# Editing a minibinder against a bacterial response regulator

A surface that mixes charged side chains, exposed hydrophobic groups and the backbone of a strand poses a problem: a binder must cover the greasy parts without stranding polar groups that water would otherwise satisfy. The target here, a response regulator transcription factor from Eubacteriales (possibly just one domain), presented such a surface.

Target sequence: MLFHPEKENPALHCSDLFLDTKKHVCQVNDTPISLTPTEFSILQILLENKGNVISGEALFHKIRKDEYYTKSSNTITVHIRRLREKLNDTLEHPKYIQTIWGVGYKIDEP

Starting binder, 76 residues: PSSLQRVARYLLRSFQYVDDRKPRVRRIKEILRRIIAGTATDGEIRELISLLAQQPGNDQDDMQDAIRLIRRHLNQ

All structures and outcomes here were computed, and none was measured. The binder met the target mainly through its first and fourth helices and nearby loops. Each edit was made to the working design, the best binder up to that point, and judged against it.

## Glutamate in place of Ser14

The Glu14 variant was predicted to bind far worse. Ser14, in the first helix, had hydrogen-bonded to the backbone of target Thr99, while its own backbone paired with target Trp101. With glutamate, no reliable bound arrangement emerged. A longer, charged side chain probably fitted poorly so close to the strand.

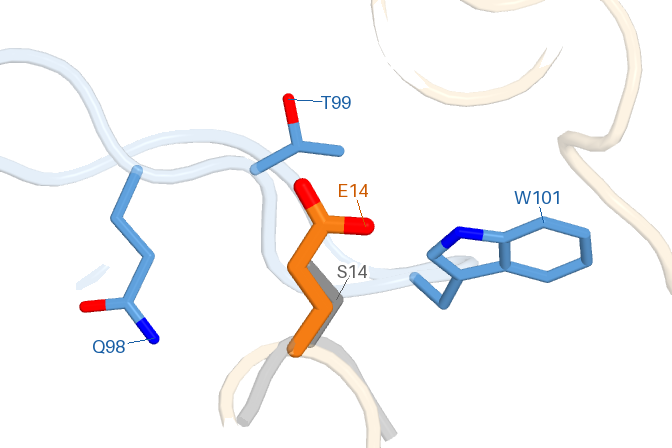
Glutamate in place of Ser14 near target Gln98, Thr99 and Trp101, with the old side chain gray, the new one orange and target residues blue. Throughout, dashed lines are the polar contacts of just the one model drawn; the discussion ignores those that don't recur across predictions.

## Leucine in place of Asp65

With leucine at 65, the binder performed like the working design in the predictions. Asp65, in the fourth helix, had only grazed target Leu91. Leucine rested against it, a chemically sensible pairing, but brought no clear gain and was not kept.

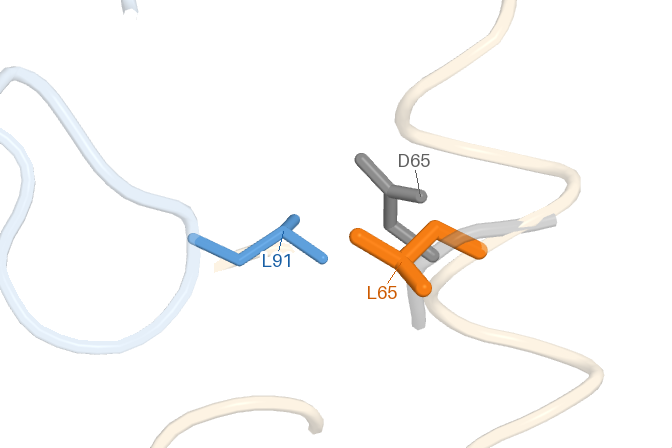
Leucine in place of Asp65, beside target Leu91.

## Alanine in place of Gly43

Alanine at 43 was expected to come out level with the working design. Alanine generally favors helices more than glycine does, but neither made lasting contact with the target from this spot in the third helix. Glycine stayed.

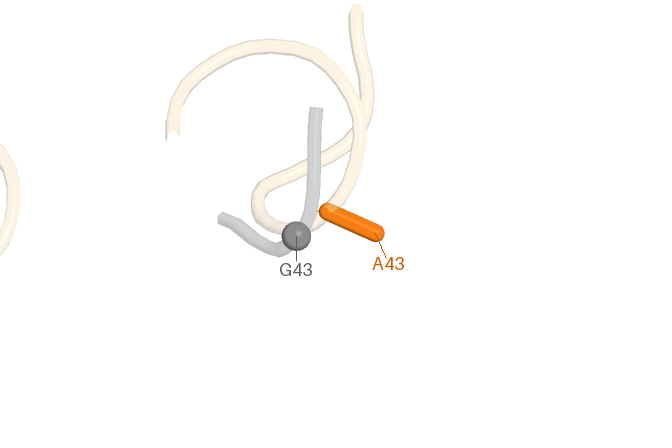
Alanine in place of Gly43, with no target residue near enough to draw.

## Phenylalanine in place of Met63

The Phe63 variant was modelled as binding about as well. Both side chains lay against target Trp101 from the fourth helix, so the aromatic ring apparently added little to what flexible methionine supplied. Methionine was retained.

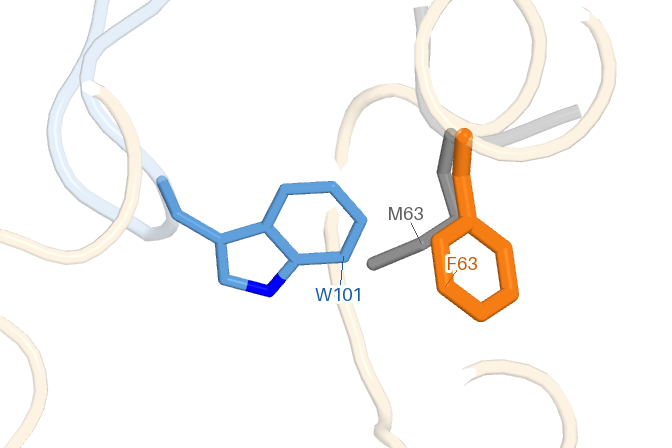
Phenylalanine in place of Met63, beside target Trp101.

## Tyrosine in place of Ser14

Tyrosine at 14 underperformed the working design in the predictions. It leaned on target Thr99 and Trp101 and preserved the backbone pairing, but gave up serine's hydrogen bond to Thr99. Binder Ser3, Arg6 and Met63 also lost contacts. Together with the glutamate result, this suggested a position suited to a small hydrogen-bonding side chain, and serine stayed.

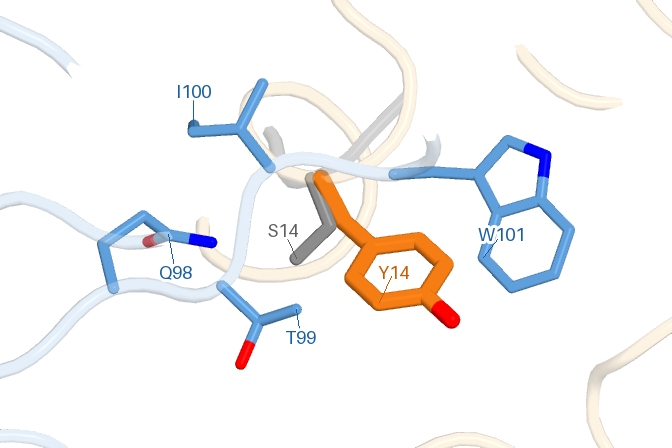
Tyrosine in place of Ser14, with target Gln98, Thr99, Ile100 and Trp101.

## Methionine in place of Asp65

Methionine at 65 was expected to finish even with the working design. Like leucine, it made fuller contact with target Leu91 than aspartate had. More hydrophobic contact here seemed to buy little, and the starting sequence remained the working design.

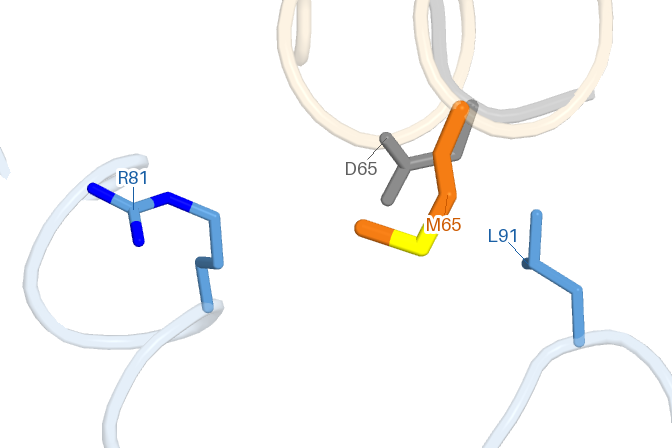
Methionine in place of Asp65, with target Arg81 and Leu91.

## Proline in place of Asp62

The Pro62 variant was predicted to bind better and became the working design. Asp62, in the fourth helix, had formed a salt bridge with target Arg84, hydrogen-bonded to Thr99 and touched Leu91. Proline kept only the Leu91 contact.

The surroundings shifted as well. Binder Leu52 reached target Trp101, binder Gln60 bonded to the backbone of target Gly102, and the backbone of binder Asp61 bonded to target Arg84, although Ser14 and Leu69 lost contacts. Perhaps the short aspartate had made its polar bonds at the cost of a strained fit, which proline relieved.

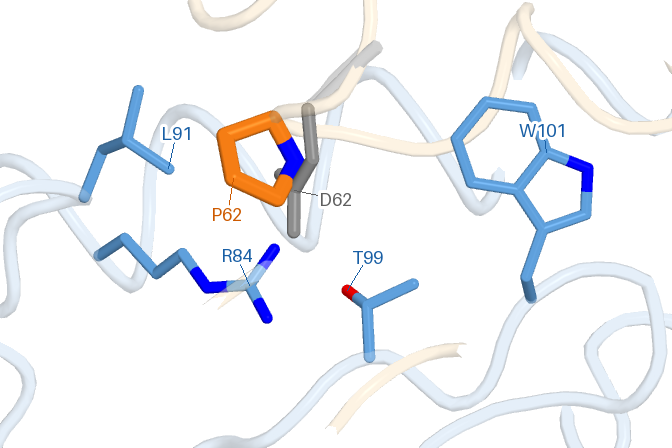
Proline in place of Asp62, with target Arg84, Leu91, Thr99 and Trp101.

## Glutamate in place of Gln60

With glutamate at 60, the binder fell far short of the working design in the predictions and was dropped. Gln60, in the fourth helix, had touched target Thr99 and hydrogen-bonded to the backbone of Gly102 and Gly104. Glutamate lay against target Val78 instead, and binder Phe15 and Leu52 left target Trp101. An amide can donate hydrogen bonds to backbone carbonyls and a carboxylate cannot, which may explain the displacement.

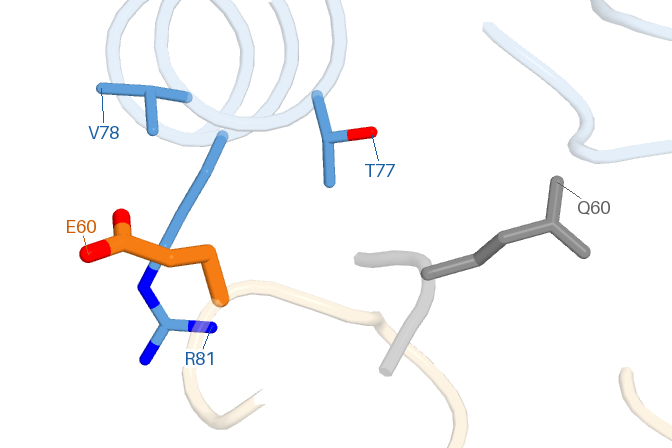
Glutamate in place of Gln60, with the old binder laid onto the new pose near target Thr77, Val78 and Arg81.

## Asparagine in place of Tyr10

Asparagine at 10 was expected to come out far behind. From the first helix, Tyr10 had rested against target Leu91, Pro94 and Gln98 while hydrogen-bonding to Arg84 and the Thr99 backbone. Asparagine touched Pro94 and bonded to the Leu91 backbone, but was probably too short to span the rest. Contacts with target Trp101 were also lost elsewhere, and tyrosine stayed.

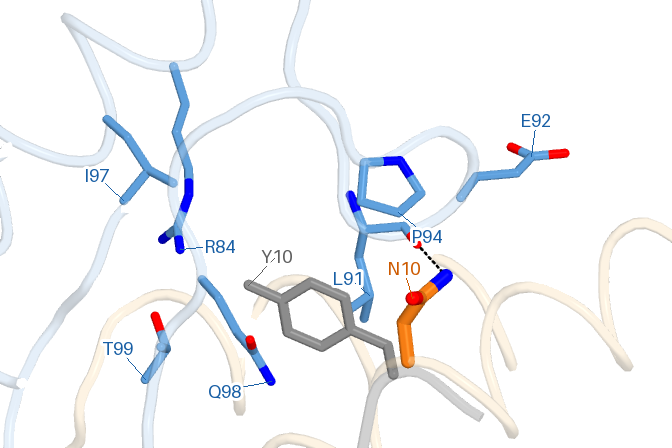
Asparagine in place of Tyr10, with target residues including Arg84, Leu91, Pro94 and Thr99.

## Glutamate in place of Pro62

The Glu62 variant was computed to bind better and replaced the working design. Where proline had touched only target Leu91, glutamate also lay along Thr99, hydrogen-bonded to it and restored the salt bridge with Arg84. Binder Arg6 and Val7 gained contacts with target Glu92, while Tyr17, Leu52 and Asn58 gave up some of theirs.

Aspartate had offered the same charge yet ranked below proline, so charge alone could not account for the order. Glutamate's extra methylene plausibly let it reach the same partners more comfortably.

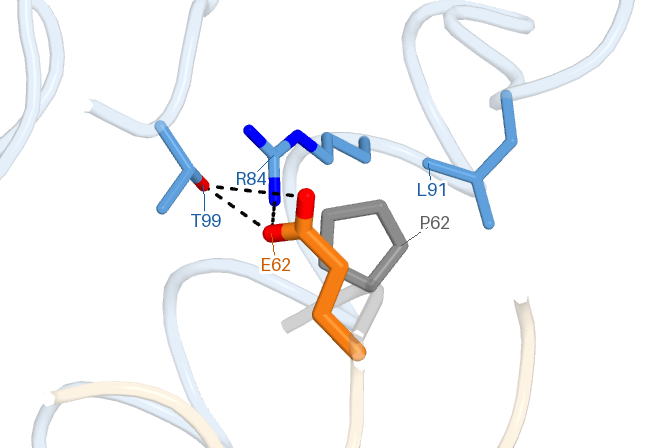
Glutamate in place of Pro62, with target Arg84, Leu91 and Thr99.

## Methionine in place of Tyr10

Methionine at 10 underperformed the working design in the predictions and was set aside. It still covered target Leu91 and Pro94, but lost tyrosine's contact with Gln98 and its hydrogen bonds to Arg84 and Thr99. Binder Ser14 also lost its bond to the Thr99 backbone. Neither asparagine nor methionine, it seemed, could replace a broad ring tipped with a hydroxyl.

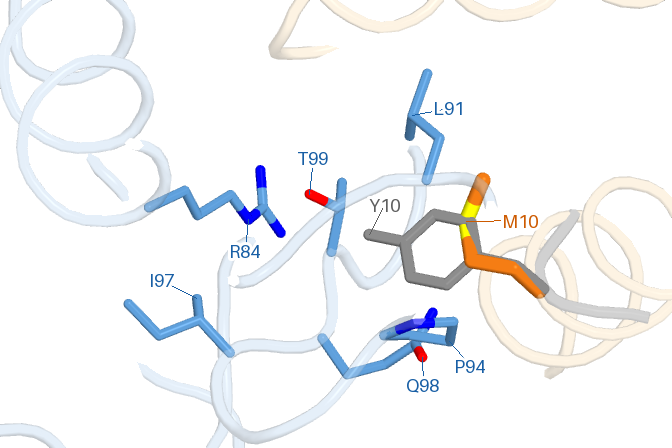
Methionine in place of Tyr10, with target residues including Arg84, Leu91, Pro94, Gln98 and Thr99.

## Proline in place of Asn58

Proline at 58 was expected to come out level and was not adopted. Asn58, in a loop, had hydrogen-bonded to the backbone of target Gly102 and Gly104, whereas proline merely brushed Thr77. New contacts, from binder Asp59 to target Trp101 and binder Arg72 to target Glu92, may have offset the loss.

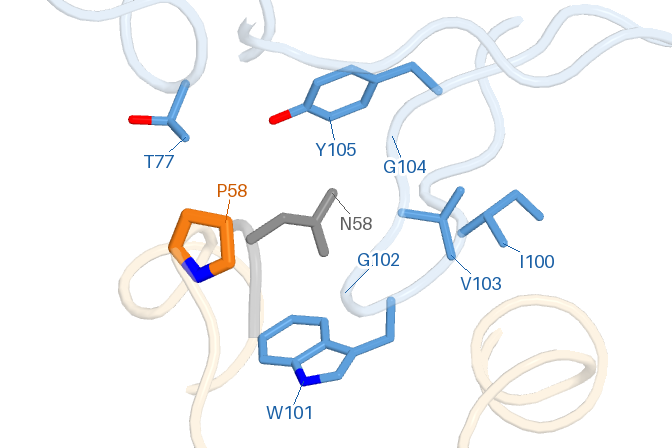
Proline in place of Asn58, with target residues including Thr77, Trp101, Gly102 and Gly104.

## Tyrosine in place of Phe15

The Tyr15 variant was predicted to bind worse, so phenylalanine stayed. Both rings met target Trp101 from the first helix, and the added hydroxyl found no target partner. Binder Pro56 lost its backbone bond to Trp101, while Ser14 and Tyr17 gained contacts. These mixed changes did not clearly explain the decline.

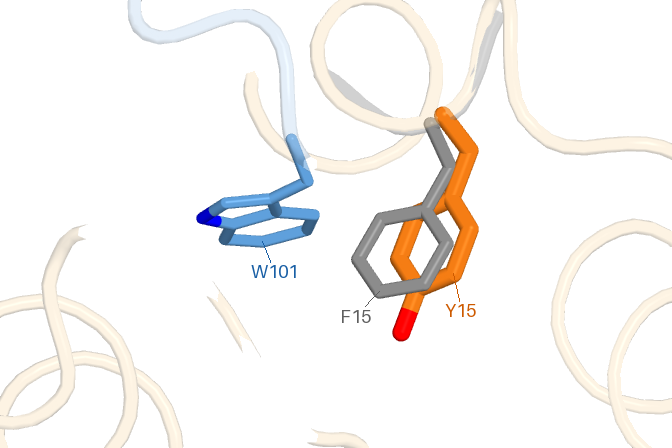
Tyrosine in place of Phe15, beside target Trp101.

## Isoleucine in place of Leu69

With isoleucine at 69, the binder matched the working design in the predictions. Both isomers rested against target Leu91 and Glu92 from the fourth helix, suggesting that the position of the branch mattered little. Leucine was kept.

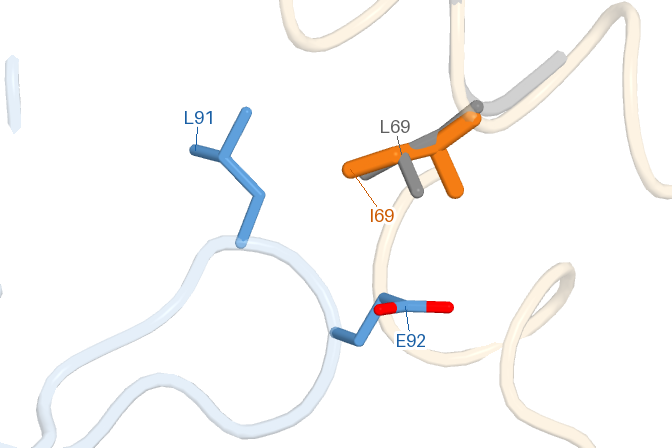
Isoleucine in place of Leu69, with target Leu91 and Glu92.

## Arginine in place of Lys22

Arginine at 22 was expected to draw level with the working design. The edit preserved a positive charge in a loop where neither residue held on to the target. A salt bridge appeared between binder Arg72 and target Glu92 without evident benefit, and lysine stayed.

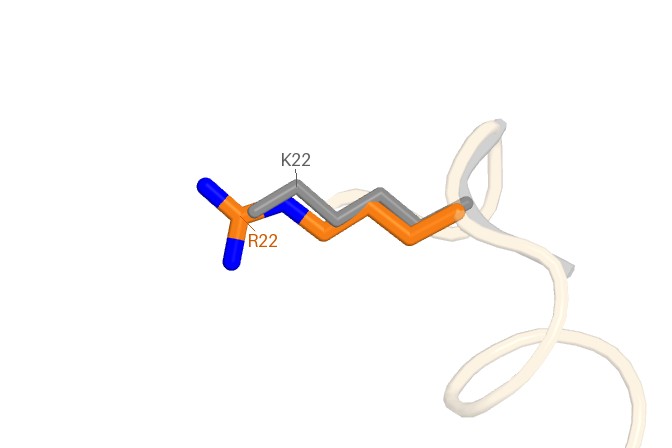
Arginine in place of Lys22, with no target residue near enough to draw.

## Histidine in place of Asp59

The His59 variant was modelled as binding worse and was not kept. Asp59, in a loop, had touched target Thr77 and hydrogen-bonded to Tyr105. Histidine lay against Thr99, Trp101 and Tyr105 without that bond. Binder Phe15 lost hold of target Trp101, and Asn58 lost its bond to the target's Gly102 backbone, so the larger ring may have unsettled neighboring contacts.

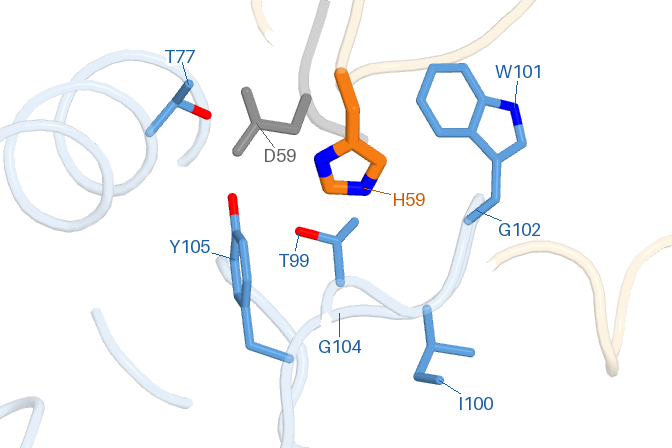
Histidine in place of Asp59, with target residues including Thr77, Thr99, Trp101 and Tyr105.

## The resulting binder

The best design differed from the start only by glutamate in place of Asp62, reached by way of proline. It was predicted to bind far better than the starting binder, with a confidently modelled interface.

Final sequence: PSSLQRVARYLLRSFQYVDDRKPRVRRIKEILRRIIAGTATDGEIRELISLLAQQPGNDQDEMQDAIRLIRRHLNQ

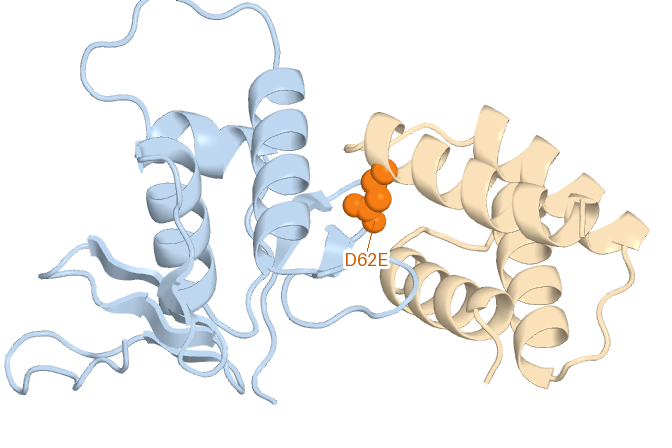
The final complex, with the target pale blue, the binder pale orange and the changed side chain, Glu62, as orange spheres.

## What this target wants

The predictions favored a binder that combined hydrophobic cover and polar bonds around target Arg84, Leu91 and Thr99. That meant tyrosine at binder position 10, glutamate at 62 and a small serine at 14 against the strand. Target Trp101 was covered by binder Phe15, Val18 and Met63, with phenylalanine equally acceptable at 63. Leucine or isoleucine at 69 suited target Leu91 and Glu92, and aspartate at 59 supplied a hydrogen bond to target Tyr105.

The predictions argued against large or charged residues at 14, smaller ones at 10, tyrosine at 15 and histidine at 59. They also disfavored glutamate at 60, though this was tested only alongside Pro62. Extra hydrophobic bulk at 65, proline at 58 and conservative edits away from the interface offered no predicted advantage.